Nanobody variants against the uncharacterized isomerase mll1393

The target is the uncharacterized isomerase mll1393 from Mesorhizobium japonicum.

Target sequence: MQTRNYLLYDVFTTERLAGNPLAVVLDCKGLDTIAMQAIAREFNLSETVFVLPPDNPKHKNRIRIFTPDYEMPFAGHPTVGSAIALAELAGESGAGIFVLEENIGPVRCAVSRHDGAAFAEFDLAKLPEPLQLEADPQAIGAALGLAPHEIGFENHRVAFWSAGVPYVTIPVANLEAAGRIRLDNQAWSELAPRKSEWAFASPYVYCRETVNHESAFHVRMIVPGTPSYEDPATGSAAAAFAGAIMHFDAPTDGISQLWIEQGLEMGRPSRIRLELTVQGGKLASARIGGHAVKVADGKLFI

Starting nanobody (VHH) binder, numbered sequentially along the chain: ELQLVESGGGLVQAGGSLTVSCAASGFNFNRYAMGWSRQAPGKERELVAGISSGGSTYYADTVKGRFTISRDNAKNTLYLQMNSLKPEDTAMYYCARDNYAKYDYPSFDYWGQGTQVTVSG

Modelled complex:
Amino acid sequence: MQTRNYLLYDVFTTERLAGNPLAVVLDCKGLDTIAMQAIAREFNLSETVFVLPPDNPKHKNRIRIFTPDYEMPFAGHPTVGSAIALAELAGESGAGIFVLEENIGPVRCAVSRHDGAAFAEFDLAKLPEPLQLEADPQAIGAALGLAPHEIGFENHRVAFWSAGVPYVTIPVANLEAAGRIRLDNQAWSELAPRKSEWAFASPYVYCRETVNHESAFHVRMIVPGTPSYEDPATGSAAAAFAGAIMHFDAPTDGISQLWIEQGLEMGRPSRIRLELTVQGGKLASARIGGHAVKVADGKLFI
Amino acid sequence: ELQLVESGGGLVQAGGSLTVSCAASGFNFNRYAMGWSRQAPGKERELVAGISSGGSTYYADTVKGRFTISRDNAKNTLYLQMNSLKPEDTAMYYCARDNYAKYDYPSFDYWGQGTQVTVSG
Repeated sequence: MQTRNYLLYDVFTTERLAGNPLAVVLDCKGLDTIAMQAIAREFNLSETVFVLPPDNPKHKNRIRIFTPDYEMPFAGHPTVGSAIALAELAGESGAGIFVLEENIGPVRCAVSRHDGAAFAEFDLAKLPEPLQLEADPQAIGAALGLAPHEIGFENHRVAFWSAGVPYVTIPVANLEAAGRIRLDNQAWSELAPRKSEWAFASPYVYCRETVNHESAFHVRMIVPGTPSYEDPATGSAAAAFAGAIMHFDAPTDGISQLWIEQGLEMGRPSRIRLELTVQGGKLASARIGGHAVKVADGKLFI
Repeated sequence: ELQLVESGGGLVQAGGSLTVSCAASGFNFNRYAMGWSRQAPGKERELVAGISSGGSTYYADTVKGRFTISRDNAKNTLYLQMNSLKPEDTAMYYCARDNYAKYDYPSFDYWGQGTQVTVSG
């Protein structure tokens, strides 16, 4: 009988039982890919992280990131959650910078305390780029159960953006409209752009009206399917959304920090911090960050 | 209403060939990745072959070089040509459609009723 210790964190939250849950399995040298995938299936969370020794001894660790069904090259909340979990496990309470090795490459993480809670952030490896949207934006809104006048606010329009994973960014009028969305999978499948030859892009719904005073936007992200799945907090979508913010809001030069609230309707309130560095009217760099809190630890008997 | 109806199964001698087909209705066939899965008695269902909406193909190692997946979008029909059949290919063969393209690789969550392929000898 072999055992592995694990940690359970809620990511993009300062409150337990909110945010996006993450399992972090420790000391995973000697586990093969089949075993890691089976363990991720057992946890059945959005993602499970497996901690390995780094290939480069100057780096903190290597991590592998699995959904219940396949391995990902990188994901936002697993990176934030792992950075915080590993720093806390090492007894590191102050500000620090270290590198996590991920399948996409090395990811430099900054860990600190922010408002009395553990916080981590990382630079985007790829800045958002616009993609061609061929579908009628009003039909896209109708697939969410919204009337044409409920799609858009100010100068914001439906668009298609990617910082690695593409999303259809869909502005809606207000919180009431956002709260009423219901994805019609068949309608979506008939008009949505694909994110790859095997997958449709997911809708990322946003509005300017927010529940929390400190938030710049309220968002919802729904993965199509029967049943559909609403994600509590989606770092890759926030990264793509930075493109829409740059295009439509055109922030002035300098550093802007924006809180994006997500997960409120599905019952796991979450907050993602998006940092934009603008130079000459263009996005020079961006960061995704957030808090995470430990919920549990235990042992896997495998 | 989404329907996937397989046909063409039967008894075939080892080394022989068989084509199974799947008639699809109730959805826009040409926008979906389609595939074939199989389940032998006492074994887990396995993905055998997939074909994207754009025609890219996937094959499990156990069938690569022997099986060919194809689609006819005008007829809303999916095909699996099976050559050099072996007794271990005996299984219920299911037509499969993606569940709204959730993943960046072949993954199928909707299945038909299946057609039995039995390889003797």

All structures and changes in binding described here are computed predictions, not measurements.

Mutant 1. Pro106Val replaces a proline in the binder's CDR3 that rests against target Trp198. As a result, predicted affinity is lost, and the starting design remains the current lead. The mutant cannot be placed reliably on the target, so its contacts are unknown. Proline may matter both for fitting its ring against the indole and for restraining the loop backbone.

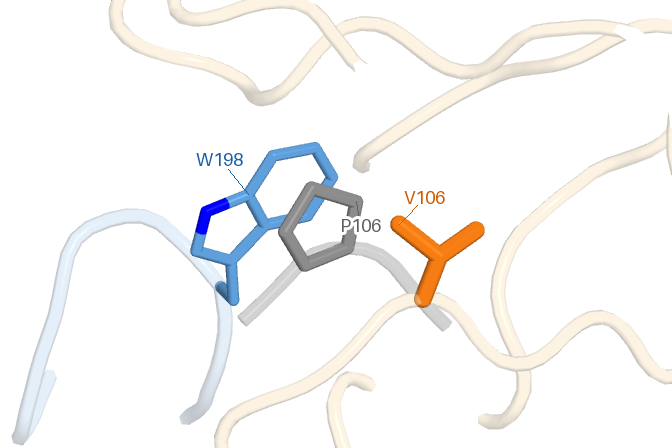
Binder edit Pro106Val beside target Trp198, with the old side chain in gray, the new one in orange and the target residue in blue. The close-ups each come from a single predicted structure, whose polar contacts are dashed; the description keeps to bonds found in a majority of the models.

Mutant 2. Pro106Trp puts a large aromatic side chain at the same binder position, next to target Trp198. Carrying it, the binder is greatly impaired in predicted binding, and the current lead stays. Again no dependable binding geometry emerges. Since neither valine nor tryptophan substitutes, the site probably depends on the shape of proline more than on hydrophobicity alone.

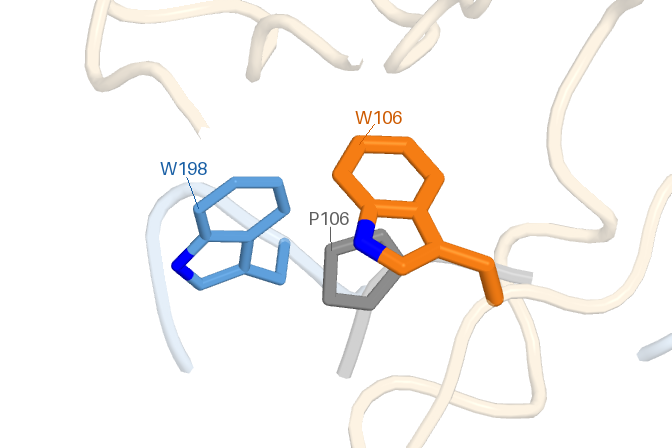
Binder edit Pro106Trp and target Trp198, with the previous binder superimposed on the new pose.

Mutant 3. Asn28Thr changes a CDR1 residue that only grazes target Glu190. The predicted binding verdict is an improvement, and this mutant becomes the current lead. Binder Thr28 forms a hydrogen bond to target Glu190, while binder Arg31 stops leaning on that glutamate. The threonine hydroxyl appears better positioned than the asparagine amide to donate to the carboxylate.

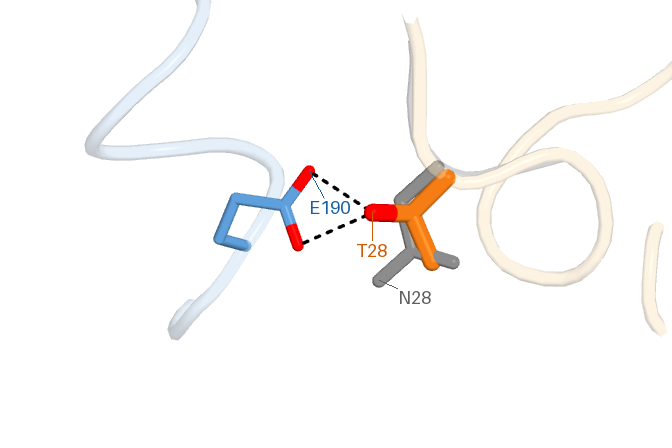
Binder edit Asn28Thr beside target Glu190.

Mutant 4. Lys102Met removes the charge from a CDR3 residue that lies against target Val223 and hydrogen-bonds to the backbone of target Pro227. Much predicted affinity is lost as a result, and the edit is dropped. Methionine keeps the Val223 contact and gains a hydrogen bond from its backbone to target Tyr70, but the Pro227 bond disappears. Binder Asn99 also releases target Gly225 and Thr226, and binder Arg31 rearranges its contacts. The lysine amine probably secures this target loop in a way that a thioether cannot.

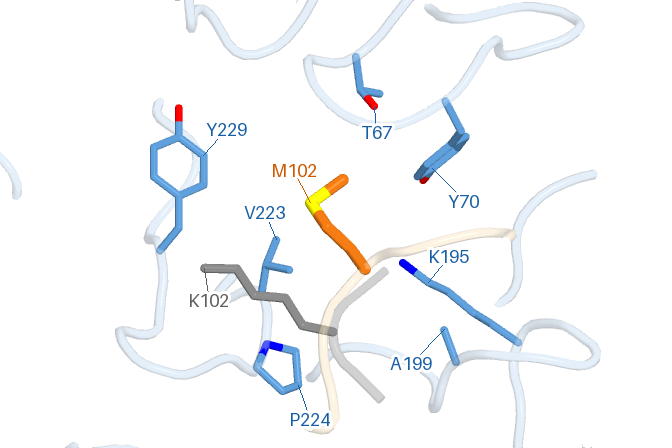
Binder edit Lys102Met among target residues including Tyr70, Val223 and Pro224.

Mutant 5. Ala101Met enlarges a CDR3 residue that touches target Ala199 and Phe200 and shares a backbone-to-backbone hydrogen bond with the latter. With this edit, the binder is impaired in predicted binding relative to the current lead, which is retained. Methionine preserves those contacts and adds target Trp198, but binder Asn99 loses target Gly225 and Thr226, and binder Arg31 approaches the like charge of target Arg194. The added bulk seems to be accommodated at the expense of neighboring interactions.

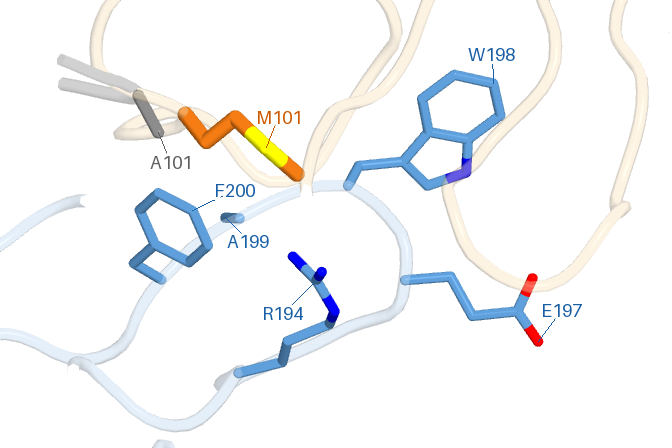
Binder edit Ala101Met with target Arg194, Glu197, Trp198, Ala199 and Phe200.

Mutant 6. Ala101Gln exchanges the same binder alanine, adjoining target Ala199 and Phe200, for a longer polar residue. The computed verdict is that binding is probably worsened, and the current lead stands. The binder shifts on the target, and its Gln101 meets target Val223 while losing the backbone bond to target Phe200. Although CDR1 gains hydrogen bonds to target Gln186 and Glu190, the shift suggests that a long side chain fits poorly here.

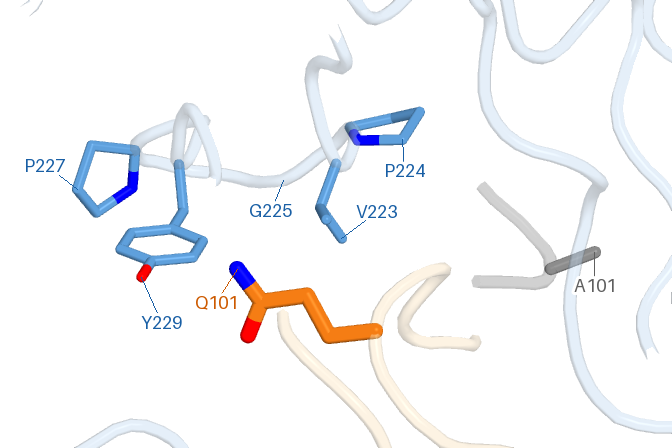
Binder edit Ala101Gln near target Val223, Pro224 and Gly225, with the previous binder superimposed on the new pose.

Mutant 7. Ala101Gly deletes the binder methyl group that contacts target Ala199 and Phe200. The result is a large gain in predicted affinity, and the new current lead carries Asn28Thr/Ala101Gly. Glycine retains only the backbone hydrogen bond to target Phe200, so the contacts alone do not explain the gain. It may relieve crowding or permit a more favorable backbone conformation, consistent with the results for methionine and glutamine.

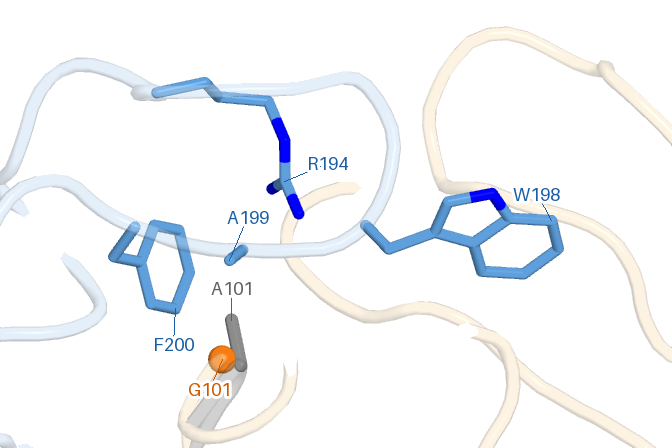
Binder edit Ala101Gly with target Arg194, Trp198, Ala199 and Phe200.

Mutant 8. Arg31Ile/Lys102Gln neutralizes two binder residues. Arg31, in CDR1, hydrogen-bonds to the backbone of target Ser189 and Ala192, bonds through its own backbone to target Arg194, and lies against target Phe200; Lys102 bonds to the backbone of target Pro227. Carrying both edits, the binder is severely impaired in predicted binding, and neither is kept. No reliable placement is obtained. Loss of hydrogen bonds from two loops is a plausible cause, but the effects of the edits cannot be separated.

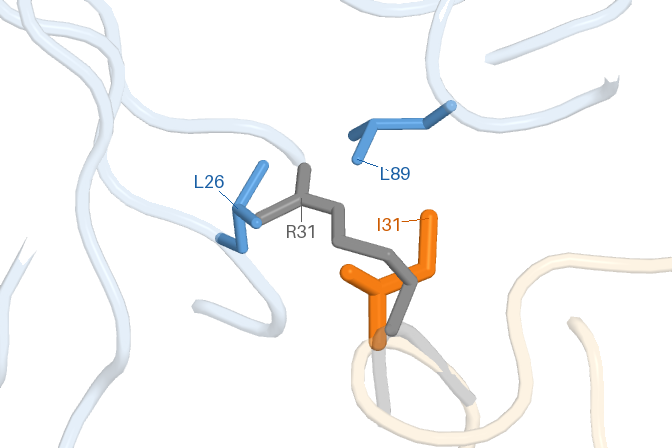
Binder edit Arg31Ile with target Leu26 and Leu89, the previous binder being overlaid on the new pose.

Mutant 9. Lys102Trp/Asp104Trp replaces two CDR3 residues that hydrogen-bond, respectively, to the backbone of target Pro227 and to target Ser196. The predicted verdict is much weaker binding, leaving the current lead in place. The modelled complex is too uncertain for contacts to be assigned. Two bulky indoles may crowd the loop while removing its polar attachments, though neither can be blamed individually.

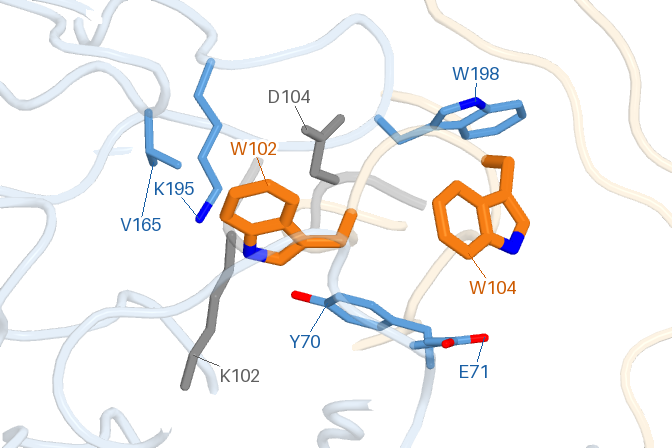
Binder edits Lys102Trp/Asp104Trp near target Tyr70, Lys195 and Trp198, with the previous binder overlaid on the new pose.

Mutant 10. Lys102Ile substitutes a branched hydrocarbon for the binder lysine that bonds to the backbone of target Pro227. As a result, predicted affinity falls sharply, and the edit is not retained. Isoleucine touches target Pro224, but the Pro227 bond is gone, binder Asn99 loses target Gly225 and Thr226, and binder Tyr100 loses Gly225. A new salt bridge between binder Asp98 and target Arg194 evidently does not compensate. As with methionine, the likely deficiency is the lack of a side-chain hydrogen-bond donor.

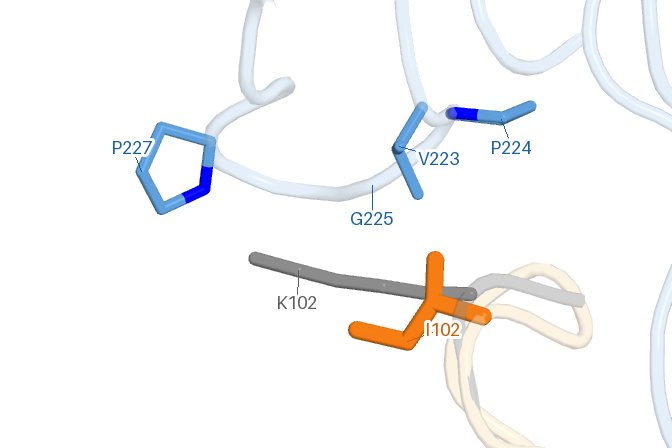
Binder edit Lys102Ile with target Val223, Pro224, Gly225 and Pro227.

Mutant 11. Lys102Arg/Ser107Arg alters the binder lysine bonded to target Pro227 and a CDR3 serine with no persistent target contact. Carrying the pair, the binder is improved in predicted binding and becomes the current lead. Binder Arg102 hydrogen-bonds to the backbone of target Pro224 and Pro227 and lies along target Pro224 and Gly225, while binder Arg107 forms a salt bridge with target Asp69. A guanidinium group can span several carbonyls or pair with a carboxylate, so both edits plausibly help, but neither is tested alone.

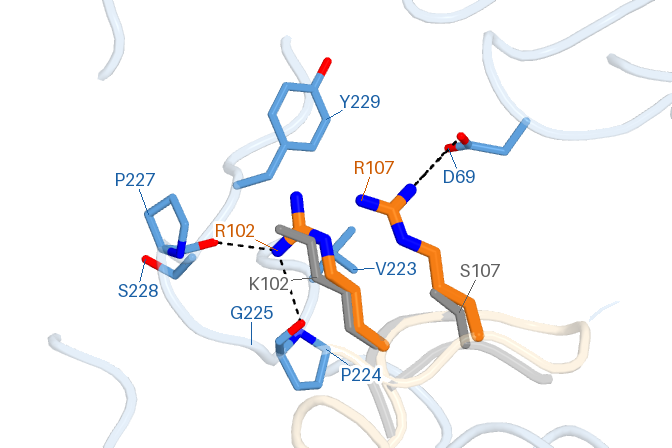
Binder edits Lys102Arg/Ser107Arg with target Asp69 and the target segment from Val223 to Tyr229.

Mutant 12. Ser52Trp/Tyr58Phe changes two CDR2 residues: the serine sits against target Glu197 and Trp198, and the tyrosine only brushes Trp198. The computed verdict is worsened binding, so the current lead is unchanged. Binder Trp52 keeps both contacts and adds a hydrogen bond to target Glu197, whereas binder Phe58 makes no lasting contact. Binder Asn99 loses a hydrogen bond to target Thr226. The contacts give no clear explanation; either the added bulk or the missing hydroxyl could be responsible.

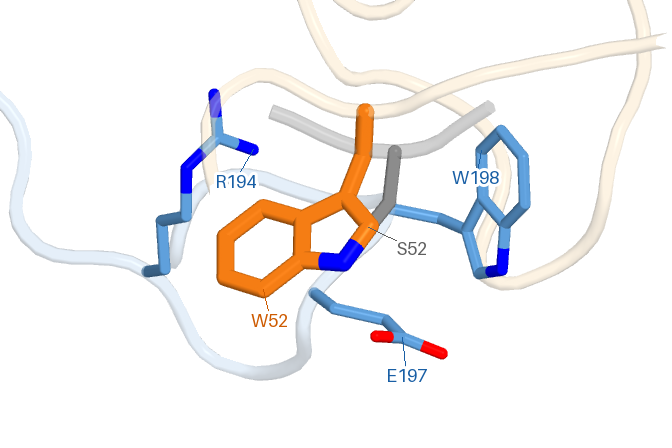
Binder edit Ser52Trp with target Arg194, Glu197 and Trp198.

Mutant 13. Tyr100Leu/Asp104Leu places two leucines in CDR3. The original tyrosine spans target Asn185, Gln186, Gly225 and Thr226, and the aspartate touches target Lys195 and hydrogen-bonds to target Ser196. A great deal of predicted affinity is lost, and both edits are discarded. Binder Leu100 reaches only Asn185 and Gly225, and binder Leu104 keeps Lys195 without the Ser196 bond. Reduced aromatic surface and removal of a carboxylate near a lysine may both contribute.

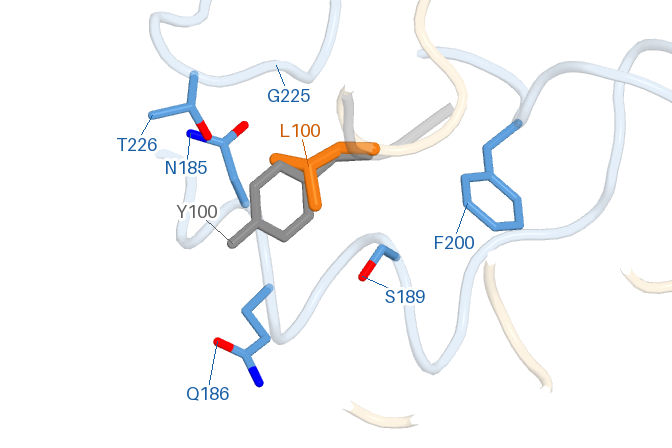
Binder edit Tyr100Leu among target residues including Asn185, Gln186, Gly225 and Thr226.

Mutant 14. Tyr103Trp enlarges a CDR3 residue in marginal contact with target Trp198 and Ala199. With it, the binder is strongly impaired in predicted binding, and the current lead is kept. The tryptophan contacts target Tyr70, Val165, Pro166, Lys195 and Ser196, and its backbone hydrogen-bonds to Ser196. However, binder Arg31 loses target Phe200, and binder Asn99 loses its contact with target Gly225 and its bond to the Thr226 backbone. Seating the indole probably pulls the binder away from more valuable interactions.

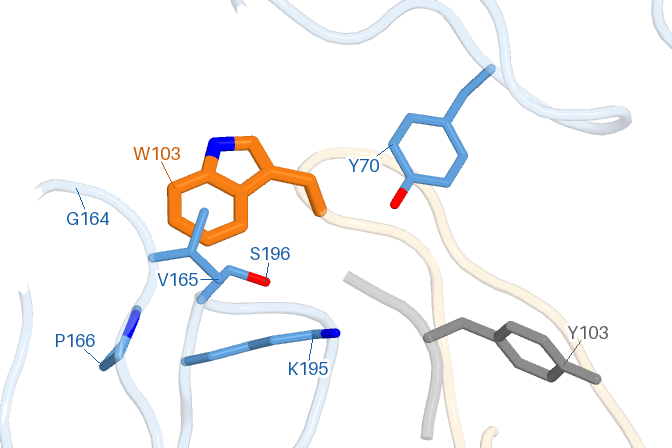
Binder edit Tyr103Trp near target Tyr70, Val165, Pro166, Lys195 and Ser196, with the previous binder superimposed on the new pose.

The best design overall is mutant 11, which carries Asn28Thr/Ala101Gly/Lys102Arg/Ser107Arg. It is predicted to bind far better than the starting design, and its interface is modelled with confidence.

Final binder sequence: ELQLVESGGGLVQAGGSLTVSCAASGFTFNRYAMGWSRQAPGKERELVAGISSGGSTYYADTVKGRFTISRDNAKNTLYLQMNSLKPEDTAMYYCARDNYGRYDYPRFDYWGQGTQVTVSG

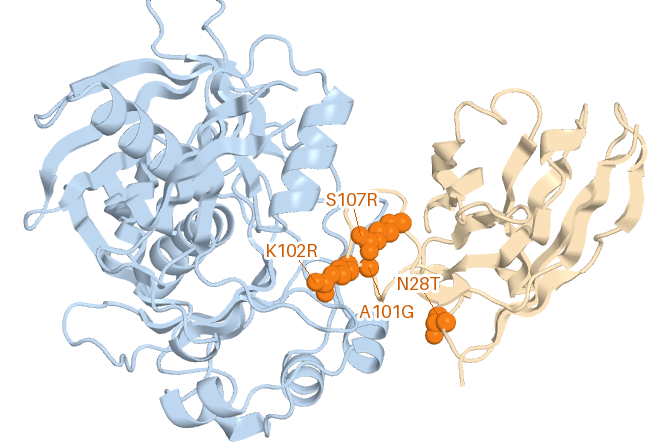
The whole final complex, with the target in pale blue, the binder in pale orange and side chains that differ from the start as orange spheres.

The predictions favor a binder whose CDR3 engages the target's loops, often through their backbone. Binder position 101 does best as glycine, bonded to the backbone of target Phe200. Position 102 favors a long, positively charged donor for the carbonyls around target Pro227, and the best result pairs arginine there with binder Arg107 facing target Asp69. Position 106 favors proline against target Trp198, and in CDR1, position 28 favors threonine directed at target Glu190. Binder Arg31, Tyr100 and Asp104 also appear worth keeping, although that evidence comes only from paired edits.

The predictions disfavor long side chains at binder position 101, hydrophobic replacements at 102, and tryptophan at 103 or 106. Added contacts alone are a poor guide: several mutants with weaker predicted binding gain them while loosening the hold of binder Asn99 on target Gly225 and Thr226.